# Designing a nanobody against a bacterial ASCH domain

How can one binder satisfy both oily and charged groups lying side by side? This site on a bacterial ASCH domain-containing protein poses that problem. A helix presents the hydrophobic Phe57 and Leu60 amid Asp56, Asp59 and Arg63, while nearby loops and strands offer many hydrogen-bonding groups.

Target sequence: METHKKALSIRQPWAWLIANGYKDIENRSWSTSFRGEFFIHASKGMTGKEYQQCLDFLDLLRRDATVALPIIHLPDKKSLNFGGIVGAATLTACVTQSDSPWFTGGFGFVLENPRVLPFIPCRGELQFFYPSY

Starting nanobody: QVQLVESGGGLVQAGGSLRLSCAASGFTFGSYSMWWYRQAPGKEREWVAAINNSGSRTWYADSVKGRFTISRDNAKNTVYLQMNSLKPEDTAVYYCNVRDDLGDYGYGSYWGQGTQVTVSA

Co-folded model of the target and the binder:
């Protein structure tokens, strides 16, 4: 893996949704001028409550007639990877408004070219960082 | 510190109406989606309505669609739930919720203390 590519820590199961091409916006309270490819780093830990809140969000989207949502089979907690690189995507824009159903407020990082990568355990850091592995 | 304070619950006969309020503080209210949940005795907490940051989009669970209306006033940092045509099945403690979808450092979920709604036959 290239040592010069940045990563962004994203909590599961949201990291899985991005890597598998369902979620095209990552929401953050901070803006960025960074553009380009980055590793999707799955944060350590996820509570059952956090998992359920993601299920509630998916249920909300399914009930929205204006949203063309594919069938999503969200992995259970035991099938998700944590504390390492799980994929990659390309940040193409940082917006404060979007018609994407995945935009929920703050700054939306618009993502393209998502893909799943073999899992690589490594530490996460705040914001964009260079991973050590 | 994030605080959410629900009010407006009470006892009402079936077919009646109530308006719940949730006063928010400790965060940039206008930047976040807001949710109403409810929990009936012996049941899991379930979402009933949600509203995006600007108030331009709303969502409802099938069980309340057409009877409940969620709204917000960003100048007053308040989210509302207008509940019409109430049924005994709507009896629950109602909670407002802000979910920090912003994935910054800790995916937070903040809840109010709840307000009891009791609908008698």
């Amino acid at each position: 893996m290239e040592t010069h590519k940045k990563a962004l820590s994203i909590r599961q199961p949201w990291a899985w949704l991005i890597a598998n091409g369902y979620k095209d916006i990552e929401n953050r309270s901070w803006s960025t001028s960074f553009r380009g490819e980055f590793f999707i780093h799955a944060s350590k830990g996820m509570t059952g409550k956090e998992y359920q809140q993601c299920l509630d969000f998916l249920d909300l989207l399914r009930r929205d007639a204006t949203v063309a949502l594919p069938i999503i089979h969200l992995p259970d907690k035991k099938s998700l990877n944590f504390g390492g690189i799980v994929g990659a995507a390309t940040l193409t824009a940082c917006v404060t408004q979007s018609d994407s159903p995945w935009f929920t407020g703050g700054f939306g990082f618009v993502l393209e070219n998502p893909r799943v990568l073999p899992f690589i355990p490594c530490r996460g850091e705040l914001q964009f960082f260079y991973p050590s592995y | 510190q994030v605080q959410l304070v629900e009010s407006g619950g009470g006892l009402v006969q079936a077919g009646g109406s109530l308006r719940l309020s949730c006063a928010a503080s400790g965060f940039t209210f206008g930047s976040y989606s807001m949710w109403w949940y409810r929990q009936a005795p012996g049941k899991e907490r379930e979402w009933v309505a949600a509203i995006n940051n600007s108030g331009s989009r709303t969502w409802y669970a099938d069980s309340v669609k057409g009877r409940f209306t969620i709204s917000r006033d960003n100048a007053k940092n308040t989210v509302y739930l207008q509940m019409n045509s109430l049924k005994p099945e709507d009896t629950a403690v109602y909670y407002c919720n802000v979910r920090d979808d912003l994935g910054d450092y800790g995916y937070g979920s903040y809840w109010g203390q709840g307000t009891q709604v009791t609908v008698s036959a």

Residues are numbered sequentially along each chain, with no antibody scheme, and mutations always refer to the binder. Every structure and binding effect described here is a computational prediction, not a measurement. Each trial modifies the best design so far, initially the starting nanobody.

## The target's helix and neighbouring loops

Q: What does W59L+L102M do? Binder Trp59, in CDR2, lies against target Leu60 and Asp64 and hydrogen-bonds to the latter. Leu102, in CDR3, grazes target Asn27, Arg28 and Ser29.

A: Predicted binding is greatly reduced, and the model finds no reliable pose. Leucine lacks tryptophan's broad ring and NH donor, a plausible cost, though methionine may contribute.

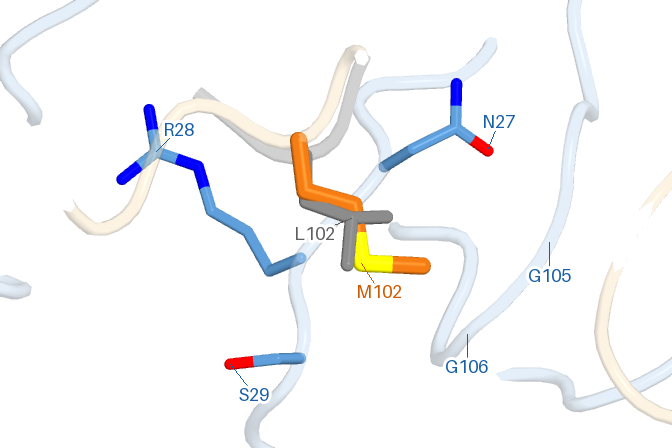
L102M near target Asn27, Arg28 and Ser29, with the old side chain gray, the new one orange and target residues blue. In every panel, a dashed line is a polar contact in that particular model; the discussion ignores those that don't recur across predictions.

Q: How does D101L+Y107F fare? In CDR3, Asp101 hydrogen-bonds to target Thr104, while Tyr107 rests on target Arg11 and Trp14 and hydrogen-bonds to Trp14.

A: The result is a large predicted loss, with no dependable placement. Both mutations remove hydrogen-bonding groups, so either could be responsible.

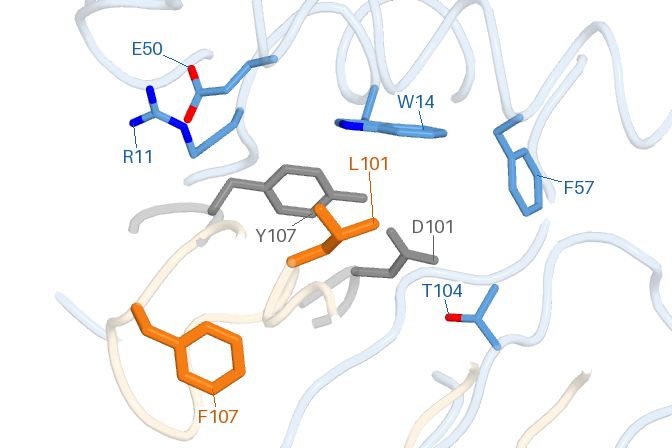
D101L+Y107F overlaid on the earlier pose, with target Arg11, Trp14 and Thr104.

Q: What follows from S33A+W35S? In CDR1, Ser33 brushes target Thr104, and Trp35 covers target Asp56, Phe57 and Leu60.

A: This pair is predicted to bind far worse, and its pose is uncertain. Serine is probably too small and polar to cover the helix's hydrophobic face, although Ala33 is not tested separately.

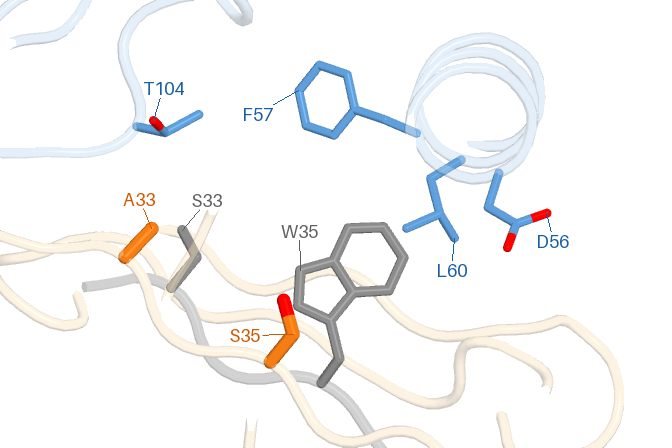
S33A+W35S beside target Asp56, Phe57, Leu60 and Thr104.

## CDR3 and the target's polar groups

Q: What happens with R99N+D104T? Binder Arg99 leans on target Gln53 and hydrogen-bonds to its backbone. Binder Asp104 hydrogen-bonds to target Ser29 and Trp30.

A: Predicted binding is reduced. Neither new residue keeps a steady contact, perhaps for lack of reach or charge. Binder Tyr107 stops packing on target Trp14 as Asp101 moves against it, and binder Ser33 gains a bond to the target's Thr104 backbone, evidently without compensating.

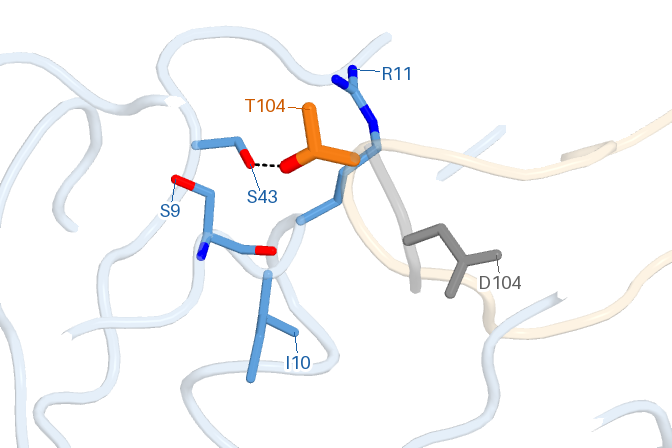
D104T, with the old binder overlaid on the new pose, near target Ser9, Ile10 and Arg11.

Q: And L102I+Y107F? Binder Leu102 skims the target's Asn27 to Ser29 stretch, and Tyr107 both packs against and hydrogen-bonds to target Trp14.

A: These are predicted to impair binding severely, leaving no trustworthy pose. Both changes look conservative, but phenylalanine lacks a hydroxyl. Its recurrence in a large loss suggests that this group matters.

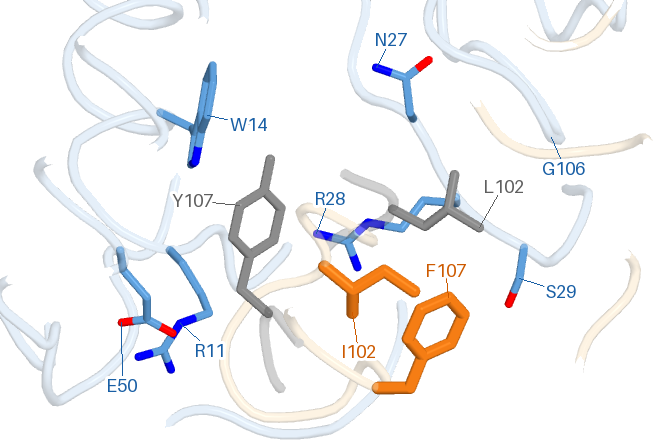
L102I+Y107F overlaid on the earlier pose, with target Arg11, Trp14 and Arg28.

Q: Where does G103S+Y107L lead? Binder Gly103 lightly touches target Asn27 and Arg28, while Tyr107 sits against target Arg11 and Trp14.

A: Predicted binding drops sharply, and no convincing complex forms. Leucine gives up both ring and hydroxyl, and replacing glycine may also restrict the loop's shape.

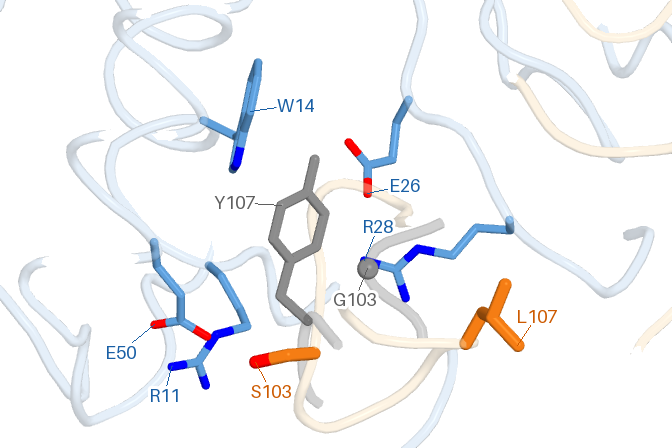
G103S+Y107L overlaid on the earlier pose, with target Arg11, Trp14 and Arg28.

## CDR2 and CDR3 together

Q: What comes of W59R+D101T? Binder Trp59 spans target Leu60 and Asp64, and Asp101 bonds to target Thr104.

A: A large predicted loss follows, without a settled pose. Arginine could in principle pair with target Asp64, but probably covers Leu60 less well than tryptophan. Threonine also removes the charge at binder position 101.

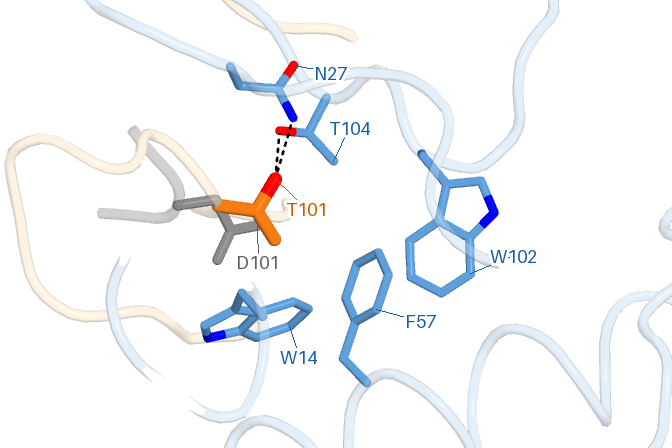
D101T among target Trp14, Asn27 and Thr104.

Q: How about A50D+D101Y? Ala50, in CDR2, just reaches target Leu60, and binder Asp101 has its hydrogen bond to target Thr104.

A: The variant is predicted to bind much worse and cannot be placed reliably. A charge beside leucine may be costly to bury, and tyrosine may crowd the space that aspartate occupied.

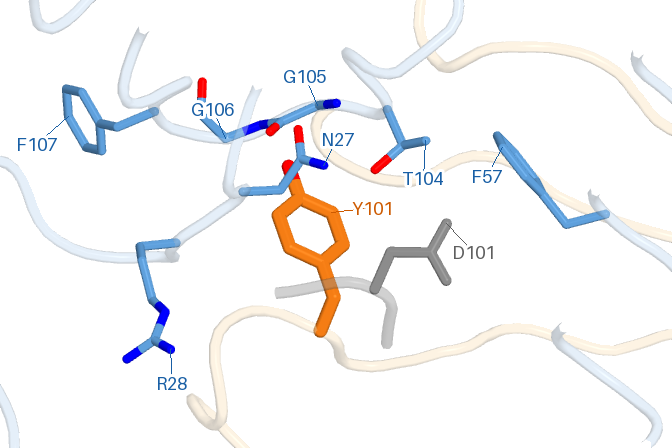
D101Y overlaid on the earlier pose, near target Asn27, Phe57 and Thr104.

Q: What of A50I+D101N, which changes the same binder neighbours of target Leu60 and Thr104?

A: Predicted binding is greatly reduced, with the pose unresolved. Asparagine keeps aspartate's shape, so the missing charge may matter. Alternatively, binder position 50 may have no room for anything larger than alanine.

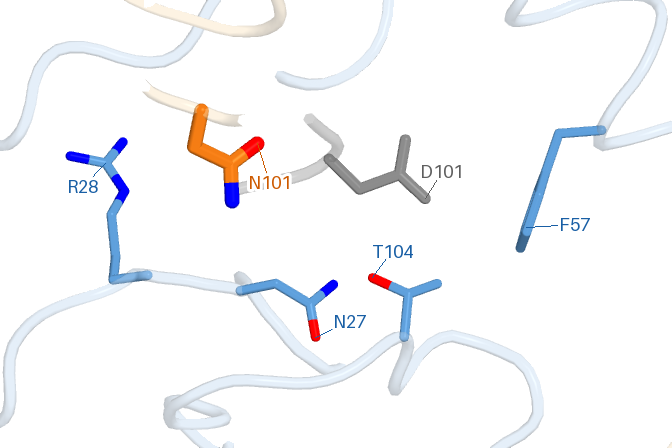
D101N overlaid on the earlier pose, near target Asn27 and Thr104.

Q: What is the effect of R57F+Y107A? Arg57, in CDR2, forms a salt bridge with target Asp64 and a hydrogen bond with Thr66. Binder Tyr107 contacts target Arg11 and Trp14.

A: It is predicted to impair binding heavily, and no firm pose emerges. Phenylalanine cannot supply arginine's polar bonds, and alanine strips away tyrosine's ring, so two separate patches probably suffer.

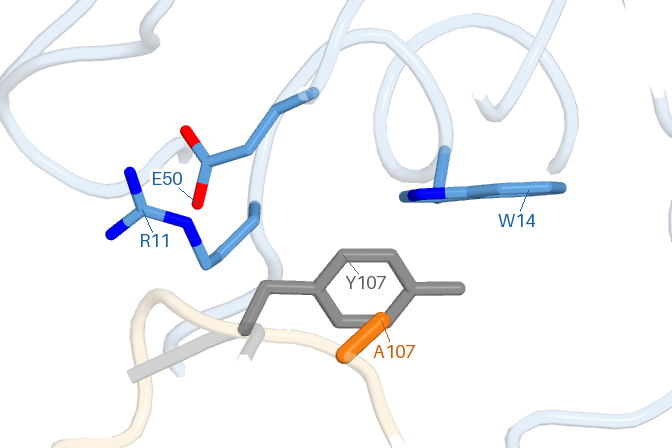
Y107A beside target Arg11, Trp14 and Glu50.

## Around the target's Asn27 and Thr104

Q: What does G30S+L102A bring? Gly30, in CDR1, has no lasting target contact, and binder Leu102 grazes target Asn27 to Ser29.

A: This is a predicted loss. Binder Ser30 makes no steady contact either, and Ala102 only skims target Arg11 and Glu26 to Arg28. Binder Arg99 loses its bond to target Gln53, and Tyr107 its packing on Trp14, suggesting that CDR3 shifts unfavorably.

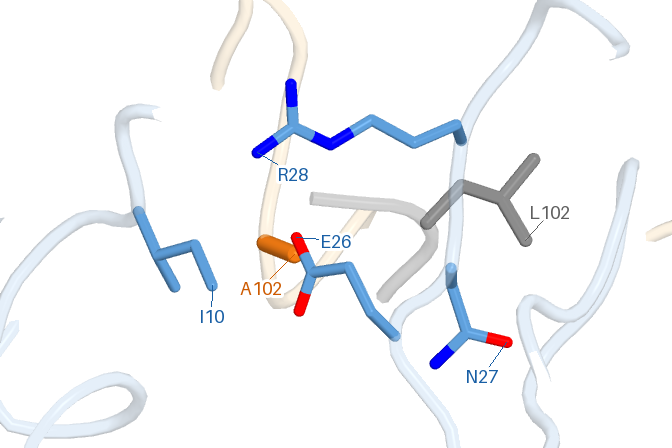
L102A, with the old binder overlaid on the new pose, near target Glu26, Asn27 and Arg28.

Q: How does L102I+D104E turn out? Binder Leu102 lies loosely by target Asn27 to Ser29, and Asp104 hydrogen-bonds to target Ser29 and Trp30.

A: The pair is predicted to bind worse. Binder Ile102 only brushes target Ser29, and Glu104 trades the hydrogen bonds for packing on target Leu126, although Ser33 gains a bond to the target's Thr104 backbone. Glutamate keeps the charge but may be too long for the original geometry.

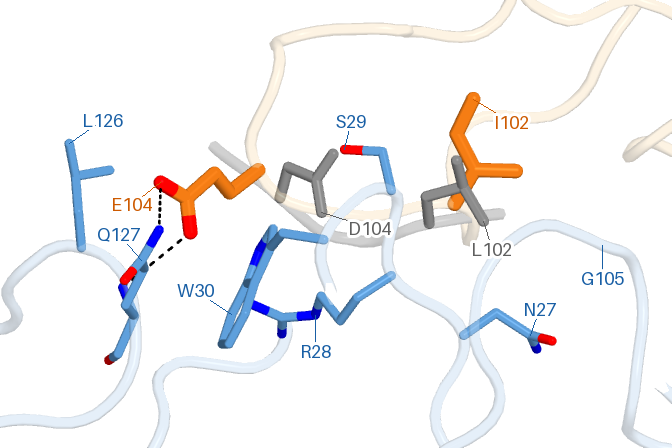
L102I+D104E near target Ser29, Trp30 and Leu126.

Q: What about N97H+L102H? In CDR3, Asn97 makes faint contact with target Gln53, as Leu102 does with target Asn27 to Ser29.

A: Predicted binding falls steeply, with no credible pose. The rigid rings may fit poorly, but such light original contacts do not explain the result.

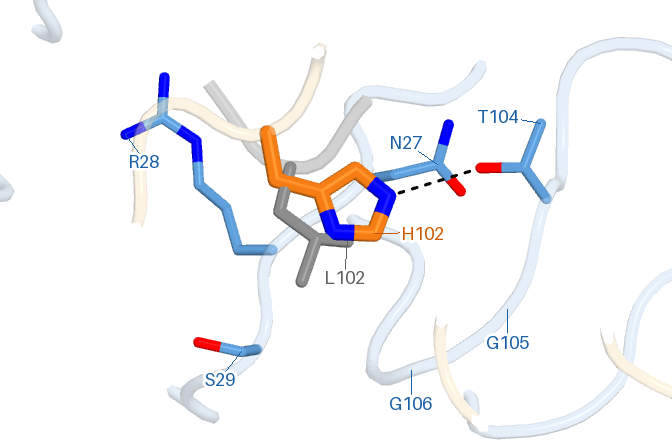
L102H near target Asn27, Arg28 and Ser29.

Q: What results from R99V+L102A? Binder Arg99 packs against target Gln53 and bonds to its backbone, while Leu102 skims target Asn27 to Ser29.

A: Predicted binding is improved, and both mutations are carried forward as the best design so far. Binder Val99 packs against target Phe57, and Ala102 against Arg28. Binder Asp101 gains packing on target Trp14 and a salt bridge with Lys23, though it also nears the like-charged Glu26. Binder Tyr37 lets go of target Asp56, and Asp104 loses its bond to Trp30.

Valine's hydrophobic side chain plausibly suits Phe57 as the polar Asn99 could not, and the smaller residues may let CDR3 resettle. Neither mutation is isolated, and L102A also appeared in a predicted loss.

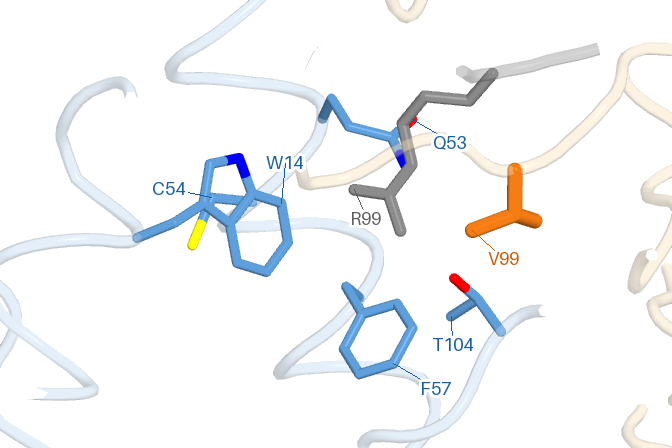
R99V near target Trp14, Gln53 and Phe57.

Q: What does G30S+S33Q do to this design? Binder Gly30 has no steady contact. Ser33 now packs against target Thr104 and bonds to its backbone through both side chain and main chain.

A: The outcome is a predicted gain, and both mutations are kept. Binder Gln33 retains the packing and main-chain bond but loses the side-chain bond, while Ser30 has no steady contact. These contacts do not explain the gain, which might reflect CDR1's shape.

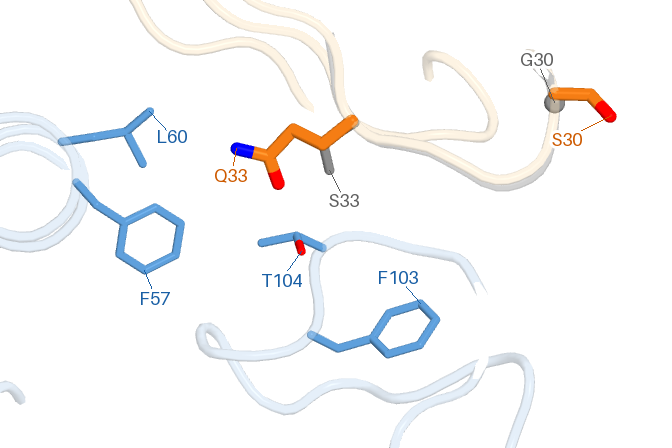
G30S+S33Q with target Phe57, Phe103 and Thr104.

## What this target wants

The best design overall carries G30S+S33Q+R99V+L102A. It is predicted to bind far better than the start, with a confidently modelled interface.

Final nanobody: QVQLVESGGGLVQAGGSLRLSCAASGFTFSSYQMWWYRQAPGKEREWVAAINNSGSRTWYADSVKGRFTISRDNAKNTVYLQMNSLKPEDTAVYYCNVVDDAGDYGYGSYWGQGTQVTVSA

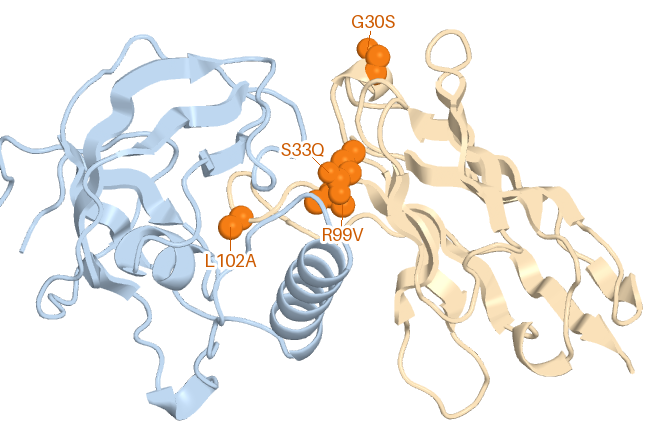
The final complex, with the target pale blue, the binder pale orange and the changed side chains as orange spheres.

The predictions favor broad aromatic cover for the target's helix, supplied by binder Trp35, Trp47 and Trp59 around Leu60. Complementary charges flank it: binder Arg57 pairs with target Asp64, and binder Asp62 with target Arg63.

In CDR3, they favor short acidic side chains, with Asp101 meeting target Lys23 and Asn27, and Asp104 bonding to target Ser29. They also favor the small hydrophobic pair Val99 and Ala102, although neither is a main contact in the final model. In CDR1, the backbones of Ser31 and Gln33 bond to target Gly106 and Thr104, with Tyr32 packed against that loop.

Since every trial changed two residues, the cautions are tentative. The predictions argue against replacing Trp35, Trp59 or Arg57, enlarging Ala50, neutralizing Asp101 or lengthening Asp104. Every variant replacing Tyr107 also fared badly, though that residue is no longer a main contact in the final complex.